# Designing a minibinder for 8-oxo-dGTP diphosphatase

Target, 8-oxo-dGTP diphosphatase from Cytophaga: MTDLPTIAVVCAVIKQQDSYFIAQRSAKMKMPLKWEFPGGKVEKGETNAQAIMREMKEEFDVNVEVIQEHPFYLHQYPNFILQLSPMEVEITSGKLTLKEHANYRWVAVKDLFTYDFSEGDVNIVKALNKRDKALNQ

Starting binder, 82 residues: SELEFLEKLEKLAENFIKIIQEIEKQARSIYKKAKKSSKDPAFVKELYEEFLDLLSQLQGPAVVFLNKVKRKKKKKKKKKKQ

The target site comprises strand residues Q16, S19, E90–S93 and N103–W106, loop residues Q17, D18, G94, L96 and Y115, and helix residues K110 and D111. No binder here was made or assayed; all structures and outcomes are computed.

Changes always refer to the binder, which has two helices. Each design is built on, and compared with, the best design so far. At first that is the starting binder, which has no reliable modelled position on the target, so its residues have no known partners.

## The middle of helix 2 and its surroundings

Problem: Q21->N/S56->D shortens an amide in helix 1 and adds an acid to helix 2. How does it change predicted affinity?

Solution: It probably lowers it, and the start is kept. The binder remains unplaced, so contacts offer no explanation.

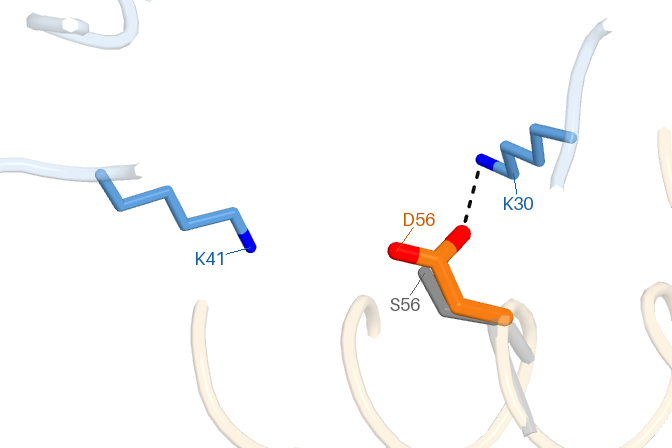
S56->D near target K30 and K41, with the old binder overlaid on the new pose (old side chain gray, new orange, target residues blue). In every panel, a dashed line is a polar contact in that particular model; a bond that most other predictions lack is treated as absent in the text.

Problem: E49->M/L52->R/Q57->M/R71->M puts three methionines and an arginine in helix 2. Does it sacrifice predicted binding strength?

Solution: Yes, and the changes are dropped. Methionine offers flexible hydrophobic surface, but no dependable interface appears.

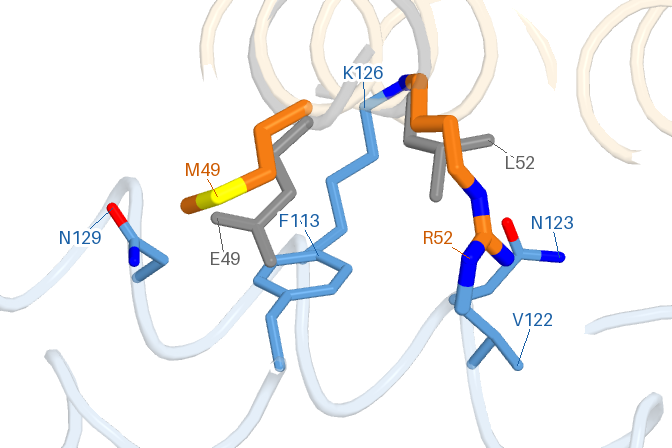
L52->R and E49->M near target F113, V122 and K126, with the old binder overlaid.

Problem: I17->L/K18->R/E24->N/L52->I combines three conservative swaps with the removal of an acid from helix 1. How would it change modelled engagement with the target?

Solution: Engagement weakens, so the start stays. With the pose uncertain, the cause is unknown.

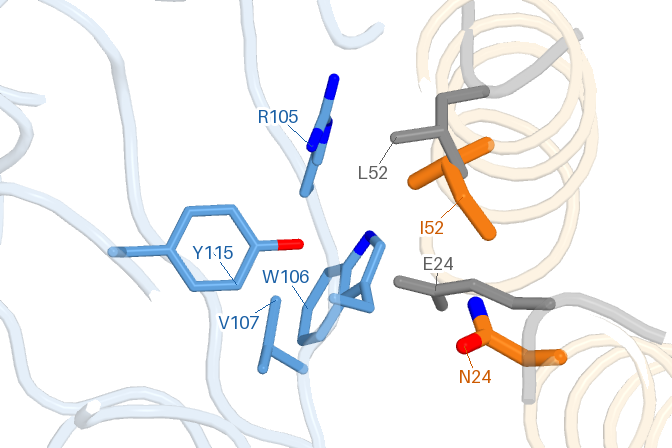
L52->I and E24->N near target R105, W106 and Y115.

Problem: S56->D/P61->E/K74->R adds two acids to helix 2 and removes its proline. Explain what it does to predicted binding.

Solution: It impairs binding and is discarded. Replacing proline usually steadies a helix, yet this binder still finds no clear position.

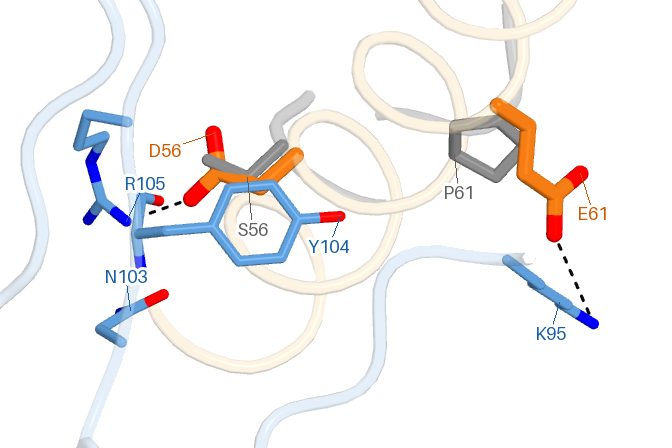
S56->D and P61->E near target K95, Y104 and R105.

Problem: Q21->N/S56->D/Q59->T joins the first pair of changes to a shorter, branched residue in helix 2. How is the computed thermodynamic favourability of binding affected?

Solution: It goes down, again without a trustworthy pose. The start remains best.

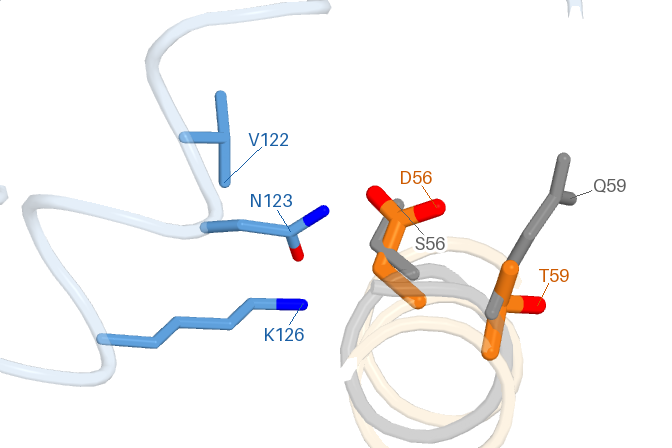
S56->D and Q59->T near target V122, N123 and K126, with the old binder overlaid.

Problem: Q21->N/R28->K/S56->D joins that same pair to an exchange of basic residues in helix 1. How does it change predicted affinity?

Solution: Affinity probably falls, and nothing is kept. The binder is still unplaced.

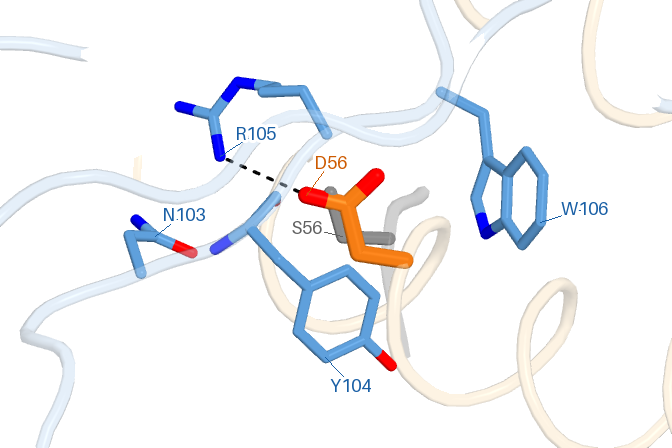
S56->D near target N103 through W106.

## Helix 1 and its partner helix

Problem: Q21->N/R28->K alters only helix 1, leaving S56 intact. Does it sacrifice predicted strength?

Solution: No, strength is roughly preserved, though the pose stays uncertain and the start is retained. The previous design differs only by S56->D, which suggests that aspartate there is a liability.

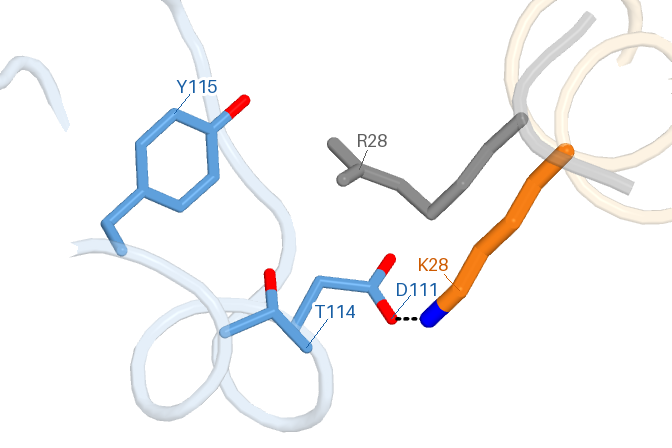
R28->K near target D111, T114 and Y115.

Problem: E24->R/Q59->T reverses a charge in helix 1 and shortens a polar residue in helix 2. How would it change modelled engagement?

Solution: It weakens engagement and is set aside. No reliable contacts show which change is responsible.

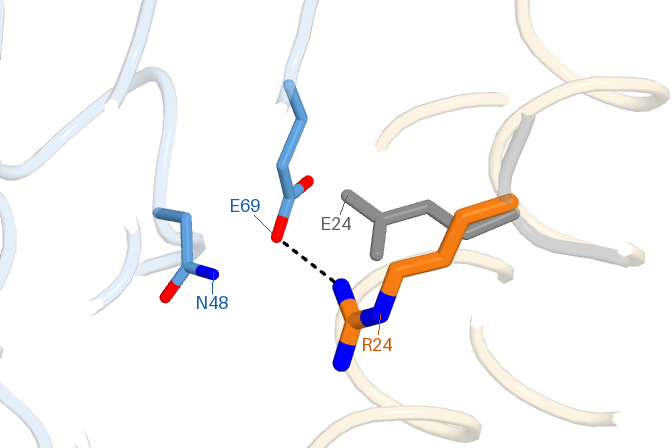
E24->R near target N48 and E69, with the old binder overlaid.

Problem: L52->N/Q59->H/P61->L/L66->W redistributes polar and hydrophobic groups along helix 2. Explain its effect on predicted binding.

Solution: Binding is impaired, so the start stands. The added bulk yields no settled interface.

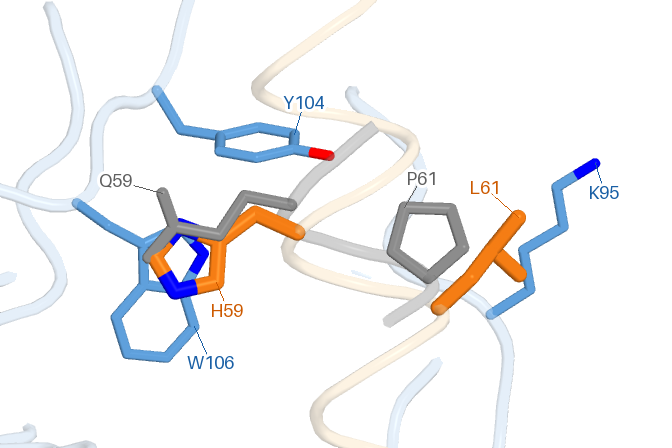
Q59->H and P61->L near target K95, Y104 and W106.

Problem: I17->F/K18->F/R28->Q/S56->L gives helix 1 two aromatic rings and helix 2 a leucine, removing two positive charges. How is the computed favourability of binding affected?

Solution: It drops, and the design is discarded. Extra hydrophobic surface does not anchor the binder here.

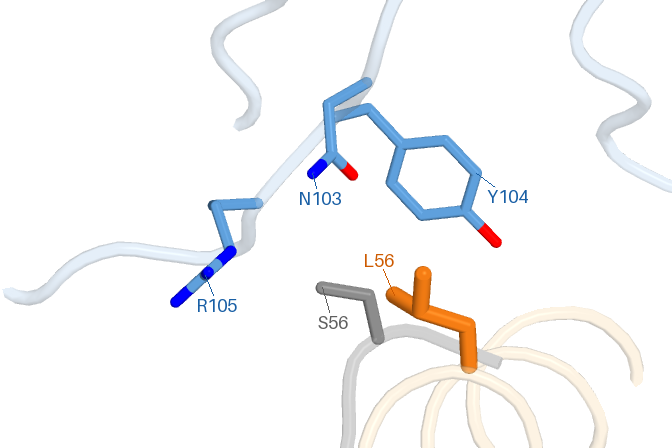
S56->L near target N103, Y104 and R105.

Problem: R28->A/D53->E trims a basic residue in helix 1 and lengthens an acid in helix 2. How does it change predicted affinity?

Solution: It probably lowers it, for reasons the uncertain pose cannot reveal. The start is kept.

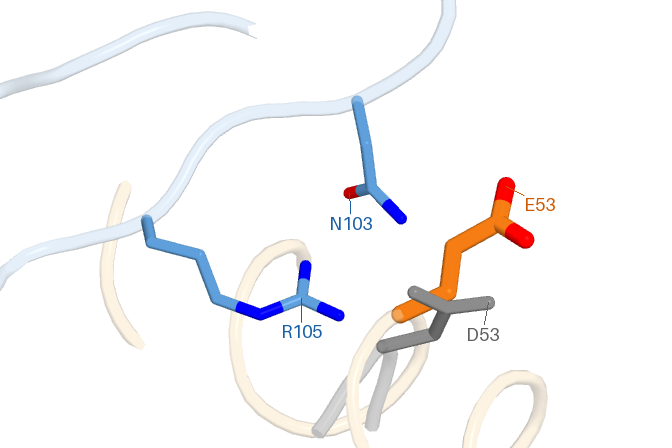
D53->E near target N103 and R105.

Problem: S1->G/Q21->N/G60->T alters the N-terminus, shortens the helix 1 amide and gives position 60 in helix 2 a side chain. Does it sacrifice predicted strength?

Solution: No, strength improves greatly, a well-defined pose appears, and this becomes the best design so far. Binder T60 rests against target L96 and hydrogen-bonds to target W106. Binder N21 hydrogen-bonds to target Q17, while G1 has no lasting partner.

Threonine supplies both a methyl group and a hydroxyl, which plausibly suits this partly hydrophobic patch. Since Q21->N gave no gain in earlier combinations, T60 is the leading suspect, but no design isolates it.

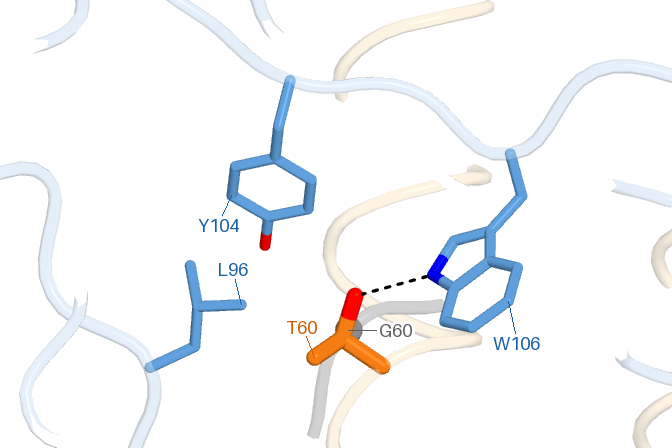
G60->T near target L96, Y104 and W106.

## The two-helix face

Problem: Binder S56 lies against target Y104 and R105 and hydrogen-bonds to the W106 backbone. Binder Q59, also in helix 2, leans on target W106. How would S56->D/Q59->Y change modelled engagement?

Solution: It weakens engagement sharply, and the defined pose is lost. The previous design stays. Aspartate cannot donate a hydrogen bond as serine does and is costly to bury, which fits its earlier showing. The bulky tyrosine may also crowd target W106.

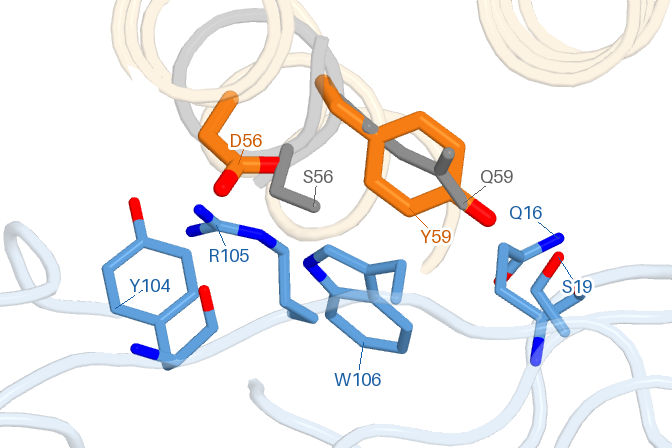
S56->D and Q59->Y near target S19, Y104, R105 and W106.

Problem: In helix 1, binder E24 sits close to the likewise negative target D111, while K32 has no regular partner. Explain what E24->R/K32->E does to predicted binding.

Solution: It enhances binding, and both changes carry forward. Binder R24 lies against target W106 and hydrogen-bonds to its backbone, while E32 stays free. Binder Q59 and T60 gain hydrogen bonds to target S19 and Y104, respectively, although binder K25 now approaches the positive target K110.

Relieving repulsion while reaching the tryptophan probably explains the gain, though the two changes are not separated. E24->R also appears in the unsuccessful design with Q59->T, so any benefit seems to depend on the surrounding residues.

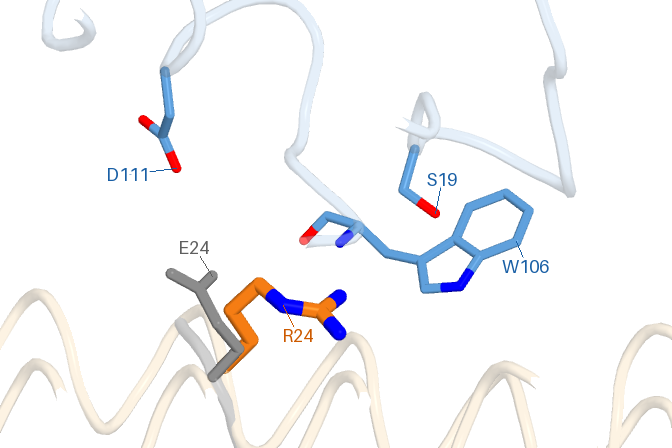
E24->R near target S19, W106 and D111.

Problem: Binder R24 and Q59 both touch target W106, and Q59 hydrogen-bonds to target S19. In helix 2, binder E49 grazes target R105, while D53 forms a salt bridge with it and a hydrogen bond to target N103. How does R24->A/E49->D/D53->W/Q59->L affect the computed favourability of binding?

Solution: It falls steeply, the pose becomes unreliable, and the changes are dropped. Alanine lacks arginine's reach, tryptophan cannot form the salt bridge, and leucine has no polar tip. Any of these losses could contribute.

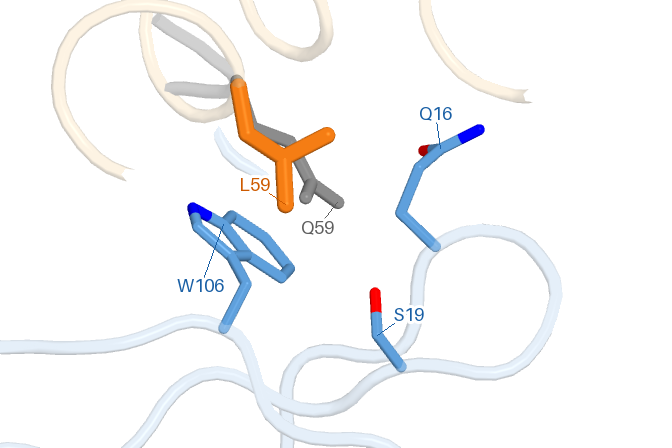
Q59->L near target Q16, S19 and W106, overlaid on the earlier design's pose.

Problem: Binder K25 is near target K110, binder L52 nestles against target R105, and binder R24 and Q59 meet target W106. How does R24->F/K25->S/L52->N/Q59->S change predicted affinity?

Solution: It probably lowers it greatly, leaving no dependable pose, so the best design so far stays. Any relief of repulsion at position 25 seems outweighed. Phenylalanine cannot make arginine's hydrogen bond, asparagine offers less hydrophobic surface than leucine, and serine may be too short to reach target S19.

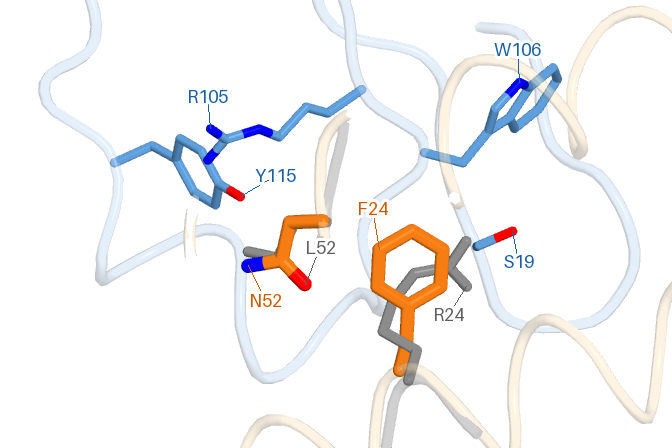
R24->F and L52->N near target R105, W106 and Y115, overlaid on the earlier design's pose.

Problem: Binder R28 in helix 1 rests on target D111 and forms a salt bridge with it. Binder I19 in helix 1, and K76 and K81 in helix 2, have no consistent target partners. Does I19->A/R28->K/K76->V/K81->A sacrifice predicted strength?

Solution: No, strength improves, and all four changes are kept. K28 retains the packing and salt bridge, and the other three stay off the target. The contacts do not explain the gain.

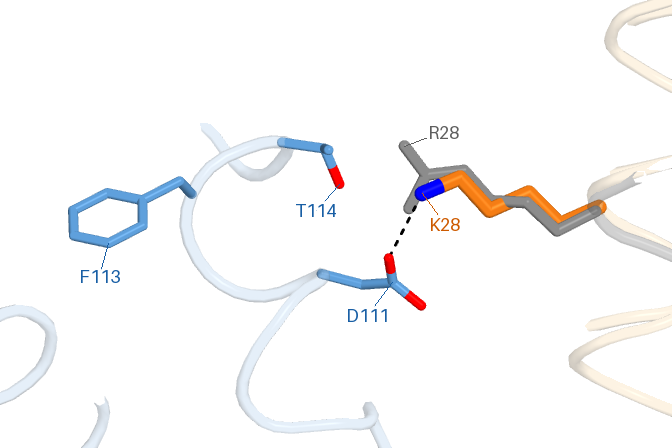
R28->K near target D111, F113 and T114.

## What this target wants

That last design is the overall best, with a confidently modelled interface and predicted binding far better than the start's.

Final binder: GELEFLEKLEKLAENFIKAINEIRKQAKSIYEKAKKSSKDPAFVKELYEEFLDLLSQLQTPAVVFLNKVKRKKKKVKKKKAQ

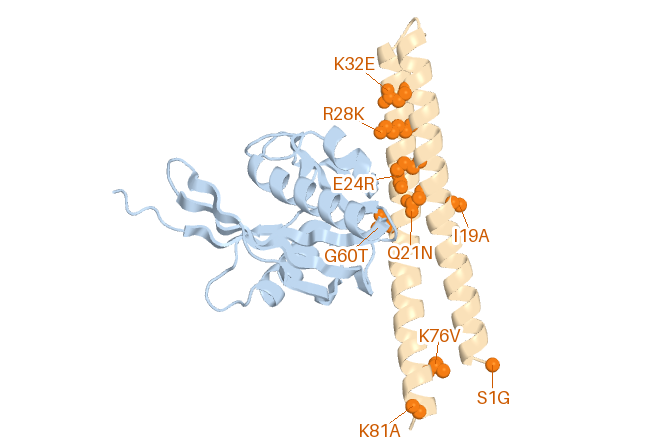
The final complex, with the target pale blue, the binder pale orange and side chains that differ from the start as orange spheres.

The predictions favour a binder that surrounds target W106 and follows its strand. On helix 2, that means a small hydroxyl at 56 for the W106 backbone, glutamine at 59 reaching target S19, and threonine at 60 against target L96, Y104 and W106. An acid at 53 and leucine at 52 meet the charged tip and flank of target R105. Further along, binder V63 covers target Q16 and W106, V64 covers target I91 and S93, N67 bonds to the target I91 backbone, and R71 touches target T92, though these roles rest on the structure alone.

On helix 1, the predictions favour arginine at 24 against target W106, a positive residue at 28 for target D111, and an amide at 21 for target Q17 and D18. Binder I17 packs against target Q16 and Q17.

They disfavour aspartate at 56 and probably an acid at 24, close to target D111. Every design replacing Q59 also fares worse, as do those putting bulky hydrophobic groups at 24, 53 or 56. These changes always come with others, so the warnings apply most firmly to the combinations tried.